The Bro-N domain-containing protein from bacteria posed a problem of mixed chemistry: a binder had to cover aromatic and aliphatic side chains spread over strands and helices while accommodating the charged groups among them.

The target sequence was: MSELQVFSNAEFGSVRSITVNGEPYFVGKDVAEILGYANTRDALAKHVDEEDRMDGVAIRDSIGREQTPVLINESGLYSLILSSKLPFAKRFKRWVTSEVLPAIERGN

The starting design, a 73-residue minibinder, was: MSKKKRRRRAELRFLLIVIFRLAEEQPNPKKIEKDVFELLEIFIELMKKGINEKKYKKFKKEFKKLIKKYKNQ

Folding the sequences together gives this model.
Amino acid sequence: MSELQVFSNAEFGSVRSITVNGEPYFVGKDVAEILGYANTRDALAKHVDEEDRMDGVAIRDSIGREQTPVLINESGLYSLILSSKLPFAKRFKRWVTSEVLPAIERGN
Amino acid sequence: MSKKKRRRRAELRFLLIVIFRLAEEQPNPKKIEKDVFELLEIFIELMKKGINEKKYKKFKKEFKKLIKKYKNQ
Repeated sequence: MSELQVFSNAEFGSVRSITVNGEPYFVGKDVAEILGYANTRDALAKHVDEEDRMDGVAIRDSIGREQTPVLINESGLYSLILSSKLPFAKRFKRWVTSEVLPAIERGN
Repeated sequence: MSKKKRRRRAELRFLLIVIFRLAEEQPNPKKIEKDVFELLEIFIELMKKGINEKKYKKFKKEFKKLIKKYKNQ
């Protein structure tokens, strides 16, 4: 089992991350909470494709309980950011499609 | 990819989440827009060309400046 990493910012909270088969995954609830989604389960189900989610990977919470939260990969993380109703996310999405895609495909 | 580079890639993605949340908190997001896009250009370079020590440190420095400039105390 890969080592759990926690990234924290005092103002906005923390995101747990674990490497699975060489790829970084993030606890989807943690990401959705920082982004301000009111119902994190709905956000993950609605905005993250099934192929970008992973279930069944055990991690321990702060009390030592084993949990199997929904993990999301890099594509899922971007899906939550770009699908948010944040006004700035629309500008970022437009920048990606107008600036980045003509030069390269941003798939990750 | 080394364990150090994987951690730094994950860290950079976390900082991106924070940047977007900070921008949303601004009363006028347009004031922060230029600074955010400058950080995003560095972020994309790091993701596509690999973790370069100078660019990684530059991103971290600019991120700290962004937080200090736009997070009201």

Every structure and every verdict on binding here came from prediction, and none from measurement. At the start, binder helix 1 ran from the target's strands, near Phe7, to its helices, near Phe88, while binder helix 2 lay against target Phe88, Phe92 and Trp95. Each step mutated the incumbent, the best design up to that point, and was judged against it.

Binding was first evaluated for p.Arg21Asn, which hurt it badly in the prediction. On binder helix 1, Arg21 had rested against target Phe12 and Ile34 and hydrogen-bonded to the Ile34 backbone. The mutant could not be placed reliably, so it is only an inference that asparagine was too short to cover this patch.

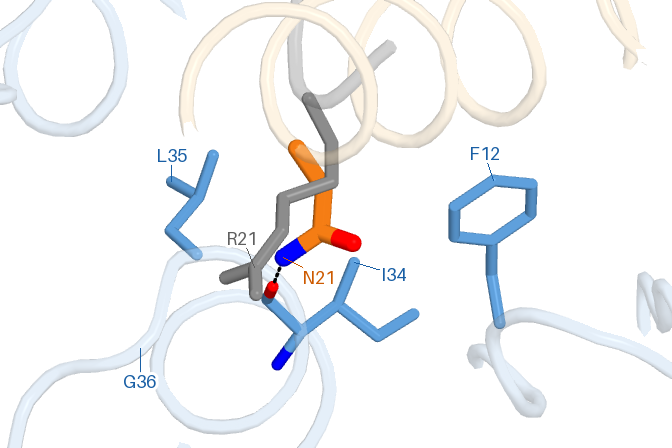
The p.Arg21Asn site, with the old side chain in gray, the new in orange, and target Phe12, Ile34 and Leu35 in blue. Dashes in these pictures mark polar contacts in a single prediction; the text goes by what most predictions agree on, which may be fewer bonds.

The mutation p.Leu16Tyr merited a look, because it impaired predicted binding. Binder Leu16 had lain against target Tyr78 and Ile81. A larger ring with a polar tip may have fitted poorly there, though no dependable pose emerged to show it. The starting design remained the incumbent.

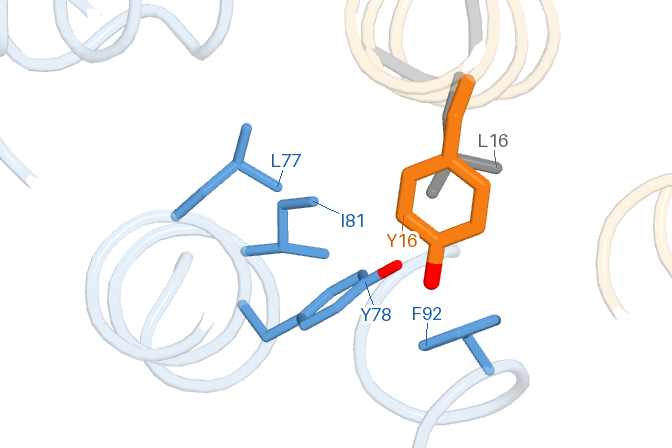
The p.Leu16Tyr site, with target Leu77, Tyr78, Ile81 and Phe92.

For p.Ala10Asp + p.Glu11Lys + p.Ala23Glu + p.Lys48Ala, binding was expected to hold, and the set was not kept. The binder adopted a different pose, in which positions 10 and 11 left target Phe7, position 23 traded target Phe88 for a salt bridge with Arg94, and Ala48 met target Tyr78 and Leu82. The new contacts may have offset the losses.

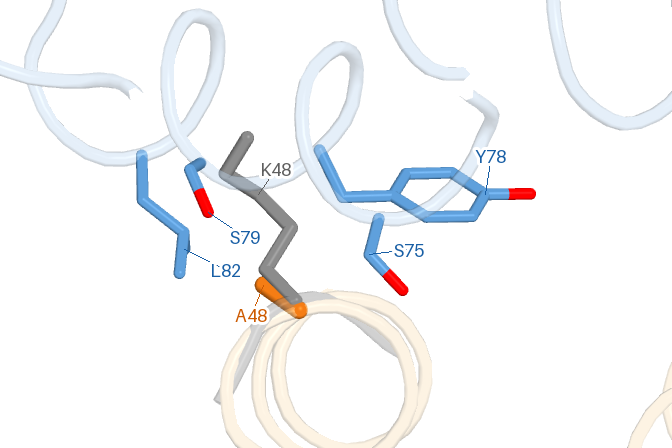
The p.Lys48Ala site, with the old binder laid onto the new pose, near target Tyr78 and Leu82.

When p.Arg13Tyr was introduced, predicted binding improved greatly, giving a new incumbent. Arg13, on binder helix 1, had touched target Phe26 and formed a salt bridge with Glu74. Tyrosine kept both neighbours, added target Leu77 and Tyr78, and hydrogen-bonded to Glu74 and Tyr78. Its ring and hydroxyl seemed well matched to this partly greasy, partly polar spot. Meanwhile binder Arg9 took over the salt bridge, and binder Glu41 reached target Trp95.

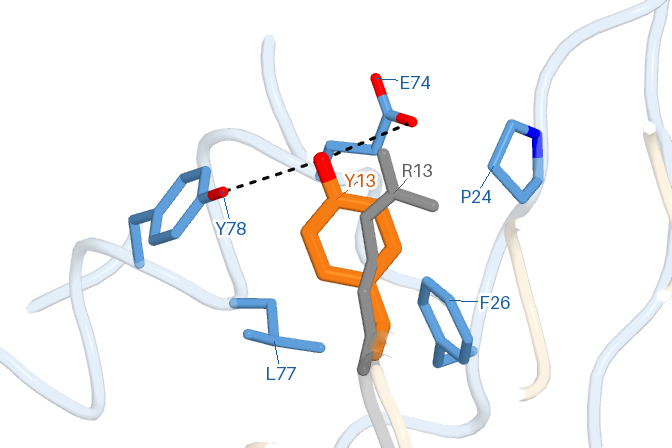
The p.Arg13Tyr site, with target Phe26, Glu74, Leu77 and Tyr78.

As for the p.Phe37Leu variant, it was modelled to bind better and became the incumbent. On binder helix 2, leucine retained target Phe88, Arg91 and Trp95 but gave up Phe92, which binder Leu16 now touched. Binder Phe20 gained target Ser84 and binder Arg21 gained target Leu35, although binder Glu33 lost its salt bridge to target Arg91. The smaller side chain perhaps let helix 1 settle more closely.

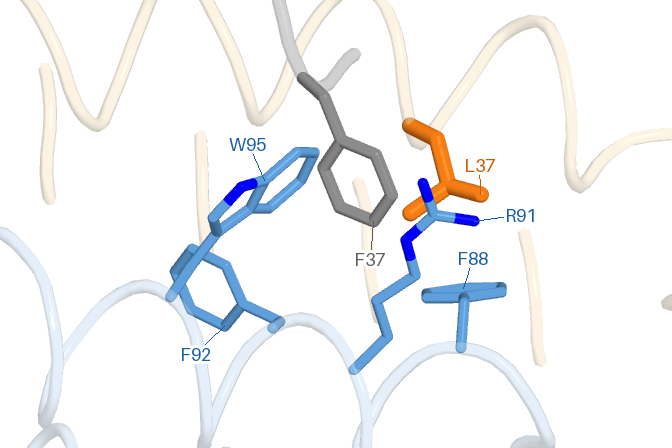
The p.Phe37Leu site, with target Phe88, Arg91, Phe92 and Trp95.

Taken together, p.Ile17Thr + p.Val18Ile + p.Val36Ala + p.Lys49Asn appeared to favor binding in the model, and all were carried into the new incumbent. Binder Thr17 kept target Ile34 and Leu35 but lost Val31 and Leu77. Binder Ile18 still met target Asn9 and Phe12, Ala36 still met target Phe88, and position 49 had no lasting partner before or after. The hydrogen bond from binder Arg21 moved along the target backbone from Ile34 to Leu35. These contacts did not explain the gain, and no single mutation could be credited.

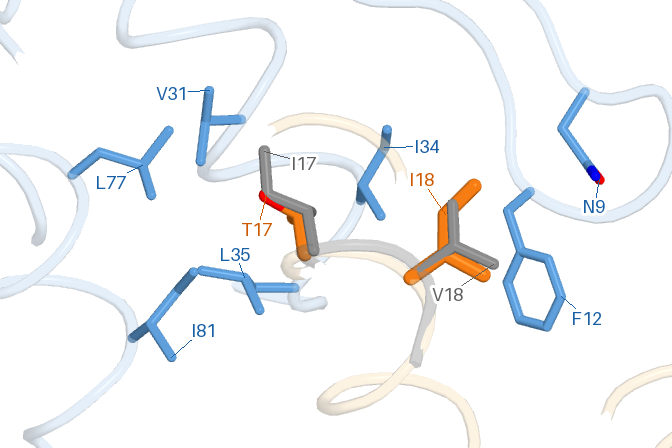
The p.Ile17Thr + p.Val18Ile sites, with target Asn9, Phe12, Ile34 and Leu35.

Binding was next computed for p.Arg6Lys + p.Leu40Phe + p.Phe43Leu + p.Lys48Arg, which hurt it severely. On binder helix 2, Phe40 added target Trp95, but Leu43 lost the hold that phenylalanine had on target Tyr78 and Phe92. Binder positions 6 and 48 changed little. Binder Tyr13 also lost its hydrogen bonds, and Lys3 its salt bridge to target Glu3. Redistributing bulk along helix 2 may have unsettled helix 1.

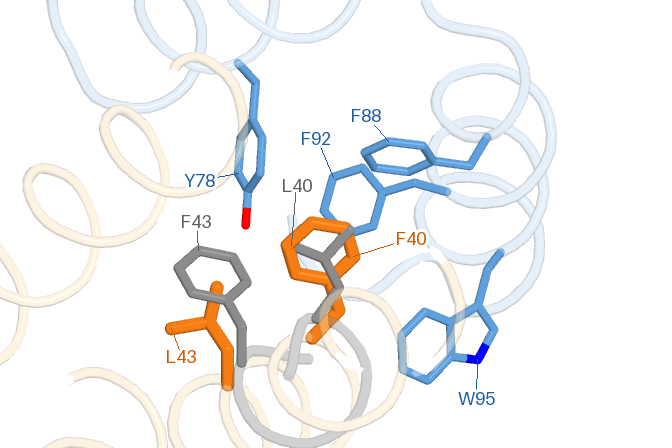
The p.Leu40Phe + p.Phe43Leu sites, with target Tyr78, Phe88, Phe92 and Trp95.

The mutation p.Arg21Lys was informative, because it did not move predicted binding. Lysine still lay along target Phe12, Ile34 and Leu35, without the backbone hydrogen bond. Set beside the earlier asparagine, this suggested that reach mattered more than that bond. The incumbent kept arginine.

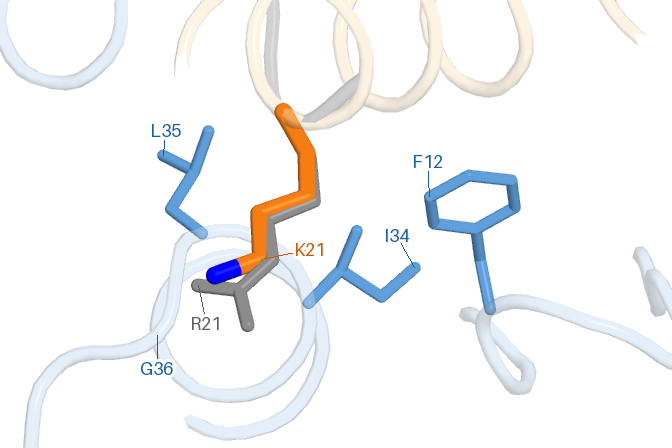
The p.Arg21Lys site, with target Phe12, Ile34 and Leu35.

For p.Thr17Ser, the model expected binding to hold steady. Serine preserved the contacts with target Ile34 and Leu35, so threonine's methyl group seemed dispensable. Elsewhere in the binder, the Lys3 salt bridge, the Arg21 hydrogen bond and Phe14's contact with target Ile34 lapsed without evident cost. Threonine stayed.

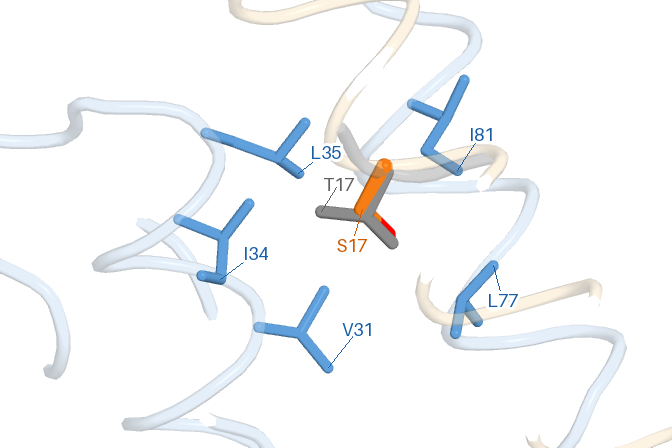
The p.Thr17Ser site, with target Val31, Ile34 and Leu35.

With p.Lys3Arg + p.Phe14Tyr + p.Ala23Ile + p.Glu24Phe introduced into helix 1, predicted binding weakened. Binder Arg3 only grazed target Glu3, losing the salt bridge, while Tyr14 added hydrogen bonds to the target backbone at Asn9 and Gly13. Binder Ile23 exchanged target Leu86 for Phe92, and Phe24 gained target Leu35 but lost the hydrogen bond to Ser84. The added bulk may have displaced neighbouring binder Phe20, which parted from target Ser84, Leu86 and Ala89.

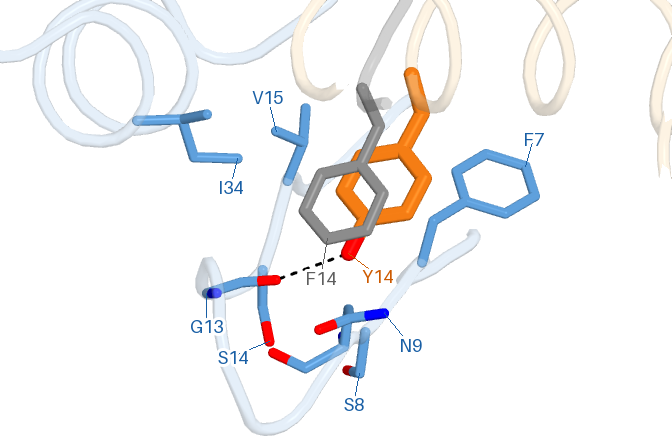
The p.Phe14Tyr site, with target Phe7, Asn9, Gly13 and Val15.

The p.Arg9Gln + p.Tyr13Ala + p.Glu41Asp + p.Lys48Arg variant, for its part, was predicted to bind worse. Binder Ala13 still touched target Phe26 and Leu77 but no longer Glu74 or Tyr78, and Gln9 offered target Glu74 a hydrogen bond in place of a salt bridge. Binder Asp41 left target Trp95 to pair with Arg91, whose positive charge lay near that of binder Arg48. Given the earlier gain from tyrosine, its removal probably contributed, but this step did not isolate it.

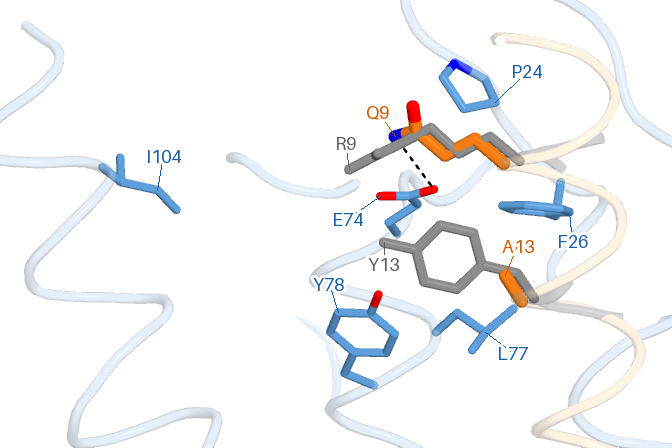
The p.Tyr13Ala + p.Arg9Gln sites, with target Phe26, Glu74, Leu77 and Tyr78.

On its own, p.Asn72Arg appeared neutral for modelled binding and was left behind. This position sat in a loop at the binder's C-terminal end, where neither side chain engaged the target consistently, so the new charge presumably had nothing to act on.

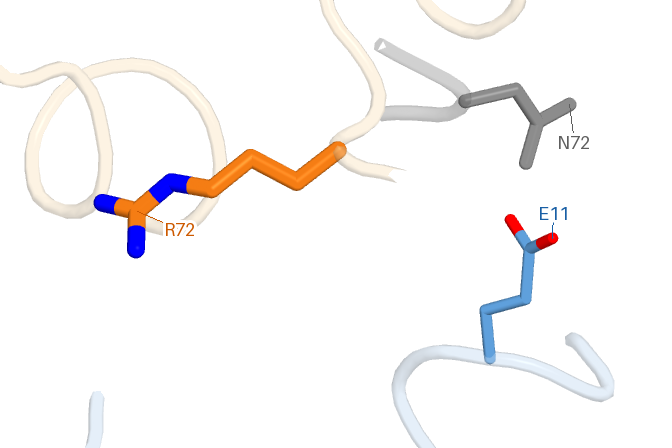
The p.Asn72Arg site, with target Glu11.

Binding was evaluated for p.Glu24Asp, which neither helped nor hurt in the prediction. Binder Glu24 had hydrogen-bonded to target Ser84 and leaned on Leu86, whereas the shorter aspartate merely brushed Leu86. Those contacts apparently contributed little, and the incumbent stood.

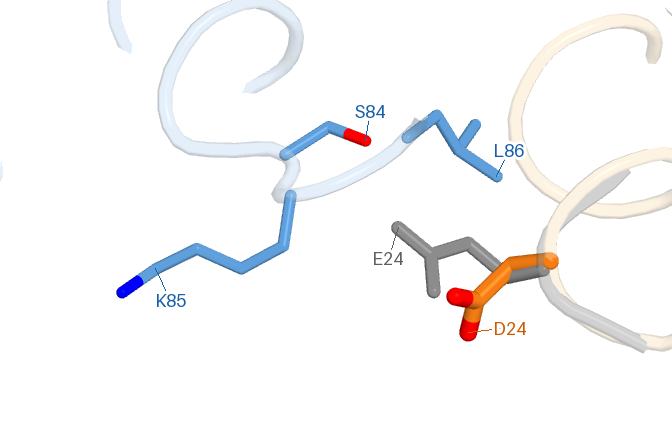
The p.Glu24Asp site, with target Ser84, Lys85 and Leu86.

The mutation p.Arg21Gln deserved attention, because it left computed binding about where it was. Glutamine covered target Phe12, Ile34 and Leu35 with neither a charge nor the backbone hydrogen bond, and binder Glu25 picked up target Phe12. Being one methylene longer than asparagine, it supported the argument from reach, although asparagine had been tried in an earlier design. It was not adopted.

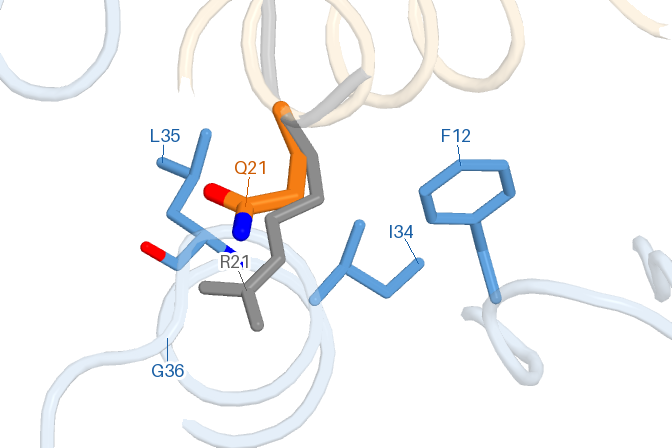
The p.Arg21Gln site, with target Phe12, Ile34 and Leu35.

For p.Ala23Leu + p.Lys30Thr + p.Ala36Arg + p.Phe43Trp, binding was expected to fall sharply. In the incumbent, Ala23 and Ala36 had both sat against target Phe88, Lys30 against target Pro87, and Phe43 against target Tyr78 and Phe92. Enlarging several interface residues at once plausibly overcrowded this surface, but without a trustworthy pose the cause remained open.

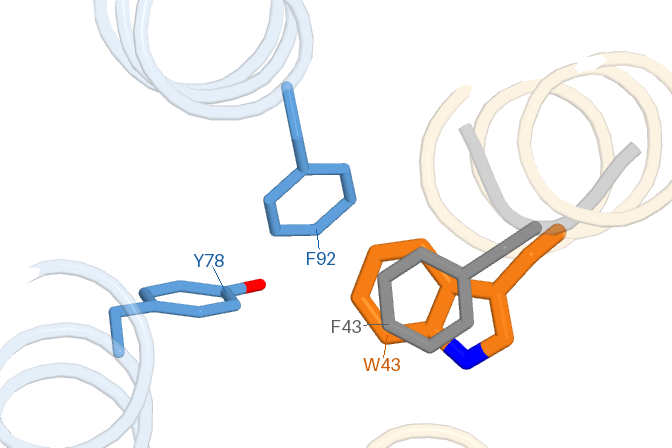
The p.Phe43Trp site, with target Tyr78 and Phe92.

When p.Lys48Arg was introduced alone, predicted binding stayed about the same, and lysine was retained. Either cation on binder helix 2 formed a salt bridge with target Glu99. This mutation was therefore unlikely, by itself, to explain the losses in the earlier combinations that included it.

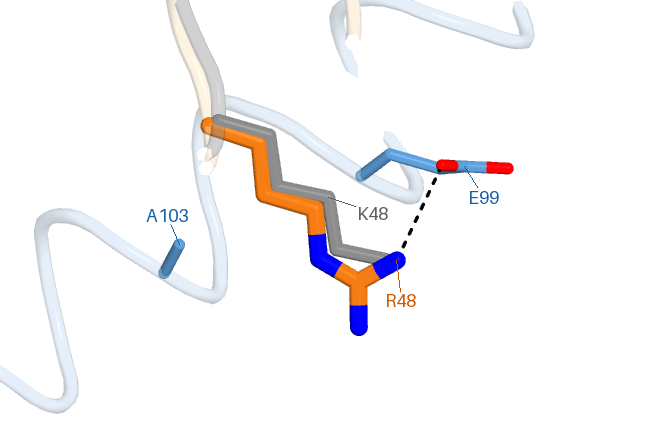
The p.Lys48Arg site, with target Glu99 and Ala103.

As for the p.Arg6Leu variant, it was modelled to bind much like the incumbent, which stayed in place. Early in binder helix 1, both side chains only skimmed target Thr19 and Gly22, probably leaving leucine little to bury. Binder Arg21 again lost its backbone hydrogen bond without apparent penalty.

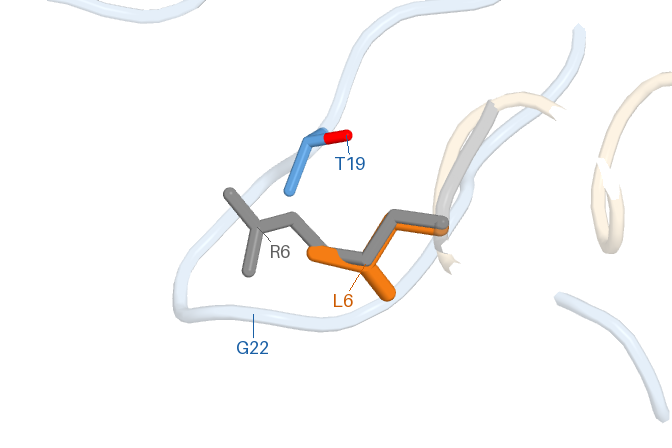
The p.Arg6Leu site, with target Thr19 and Gly22.

Taken alone, p.Phe20Asp appeared to disfavor binding strongly in the model. Binder Phe20 had nestled among target Ile81, Ser84, Leu86, Phe88, Ala89 and Phe92. Aspartate hydrogen-bonded to target Ser84 and touched Leu35, but lost Ile81, Ala89 and Phe92. The likely cost was twofold: a hydrophobic pocket was left underfilled, and a carboxylate had to shed water to sit there.

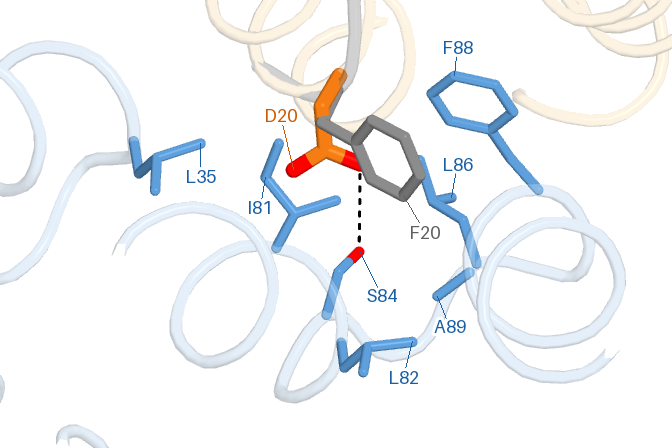
The p.Phe20Asp site, with target Ile81, Ser84, Leu86, Phe88 and Ala89.

The best design overall was the incumbent from the sixth step, carrying p.Arg13Tyr + p.Ile17Thr + p.Val18Ile + p.Val36Ala + p.Phe37Leu + p.Lys49Asn. It was predicted to bind far better than the start, through a confidently modelled interface.

Its sequence was: MSKKKRRRRAELYFLLTIIFRLAEEQPNPKKIEKDALELLEIFIELMKNGINEKKYKKFKKEFKKLIKKYKNQ

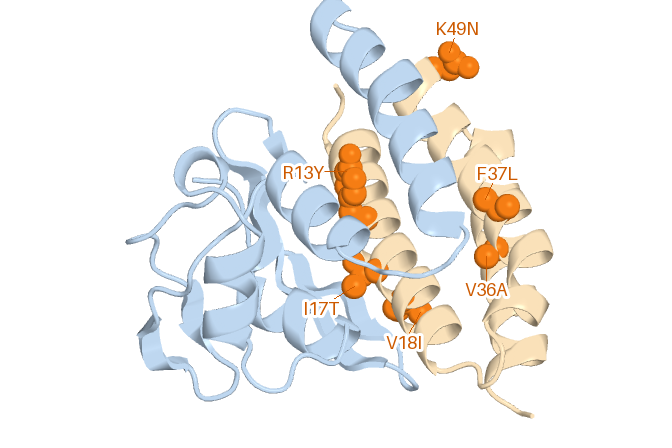
The whole final complex, with the target in pale blue, the binder in pale orange and side chains that differ from the start as orange spheres.

The predictions favored a binder whose first helix presented aromatic anchors: Tyr13, combining ring packing with hydrogen bonds to target Glu74 and Tyr78, and Phe20, filling the pocket by target Ile81 and Phe92. Binder Phe14 covered the target's strands, though it was never varied alone. Binder position 21 seemed to need enough length to span target Phe12, Ile34 and Leu35, with charge optional, and position 17 accepted a small polar residue. On helix 2, leucine was preferred to phenylalanine at 37, while Leu40, Phe43 and Ile44 supplied a hydrophobic face around target Phe92. Binder positions 6, 24, 48 and 72 tolerated the single mutations tried.

The predictions disfavored a carboxylate at binder position 20, asparagine at 21 and tyrosine at 16. Less certainly, since the evidence came from combined mutations, they also argued against trimming Tyr13, enlarging Ala23 or Ala36 beside target Phe88, and resizing the binder's side chains at 40 and 43.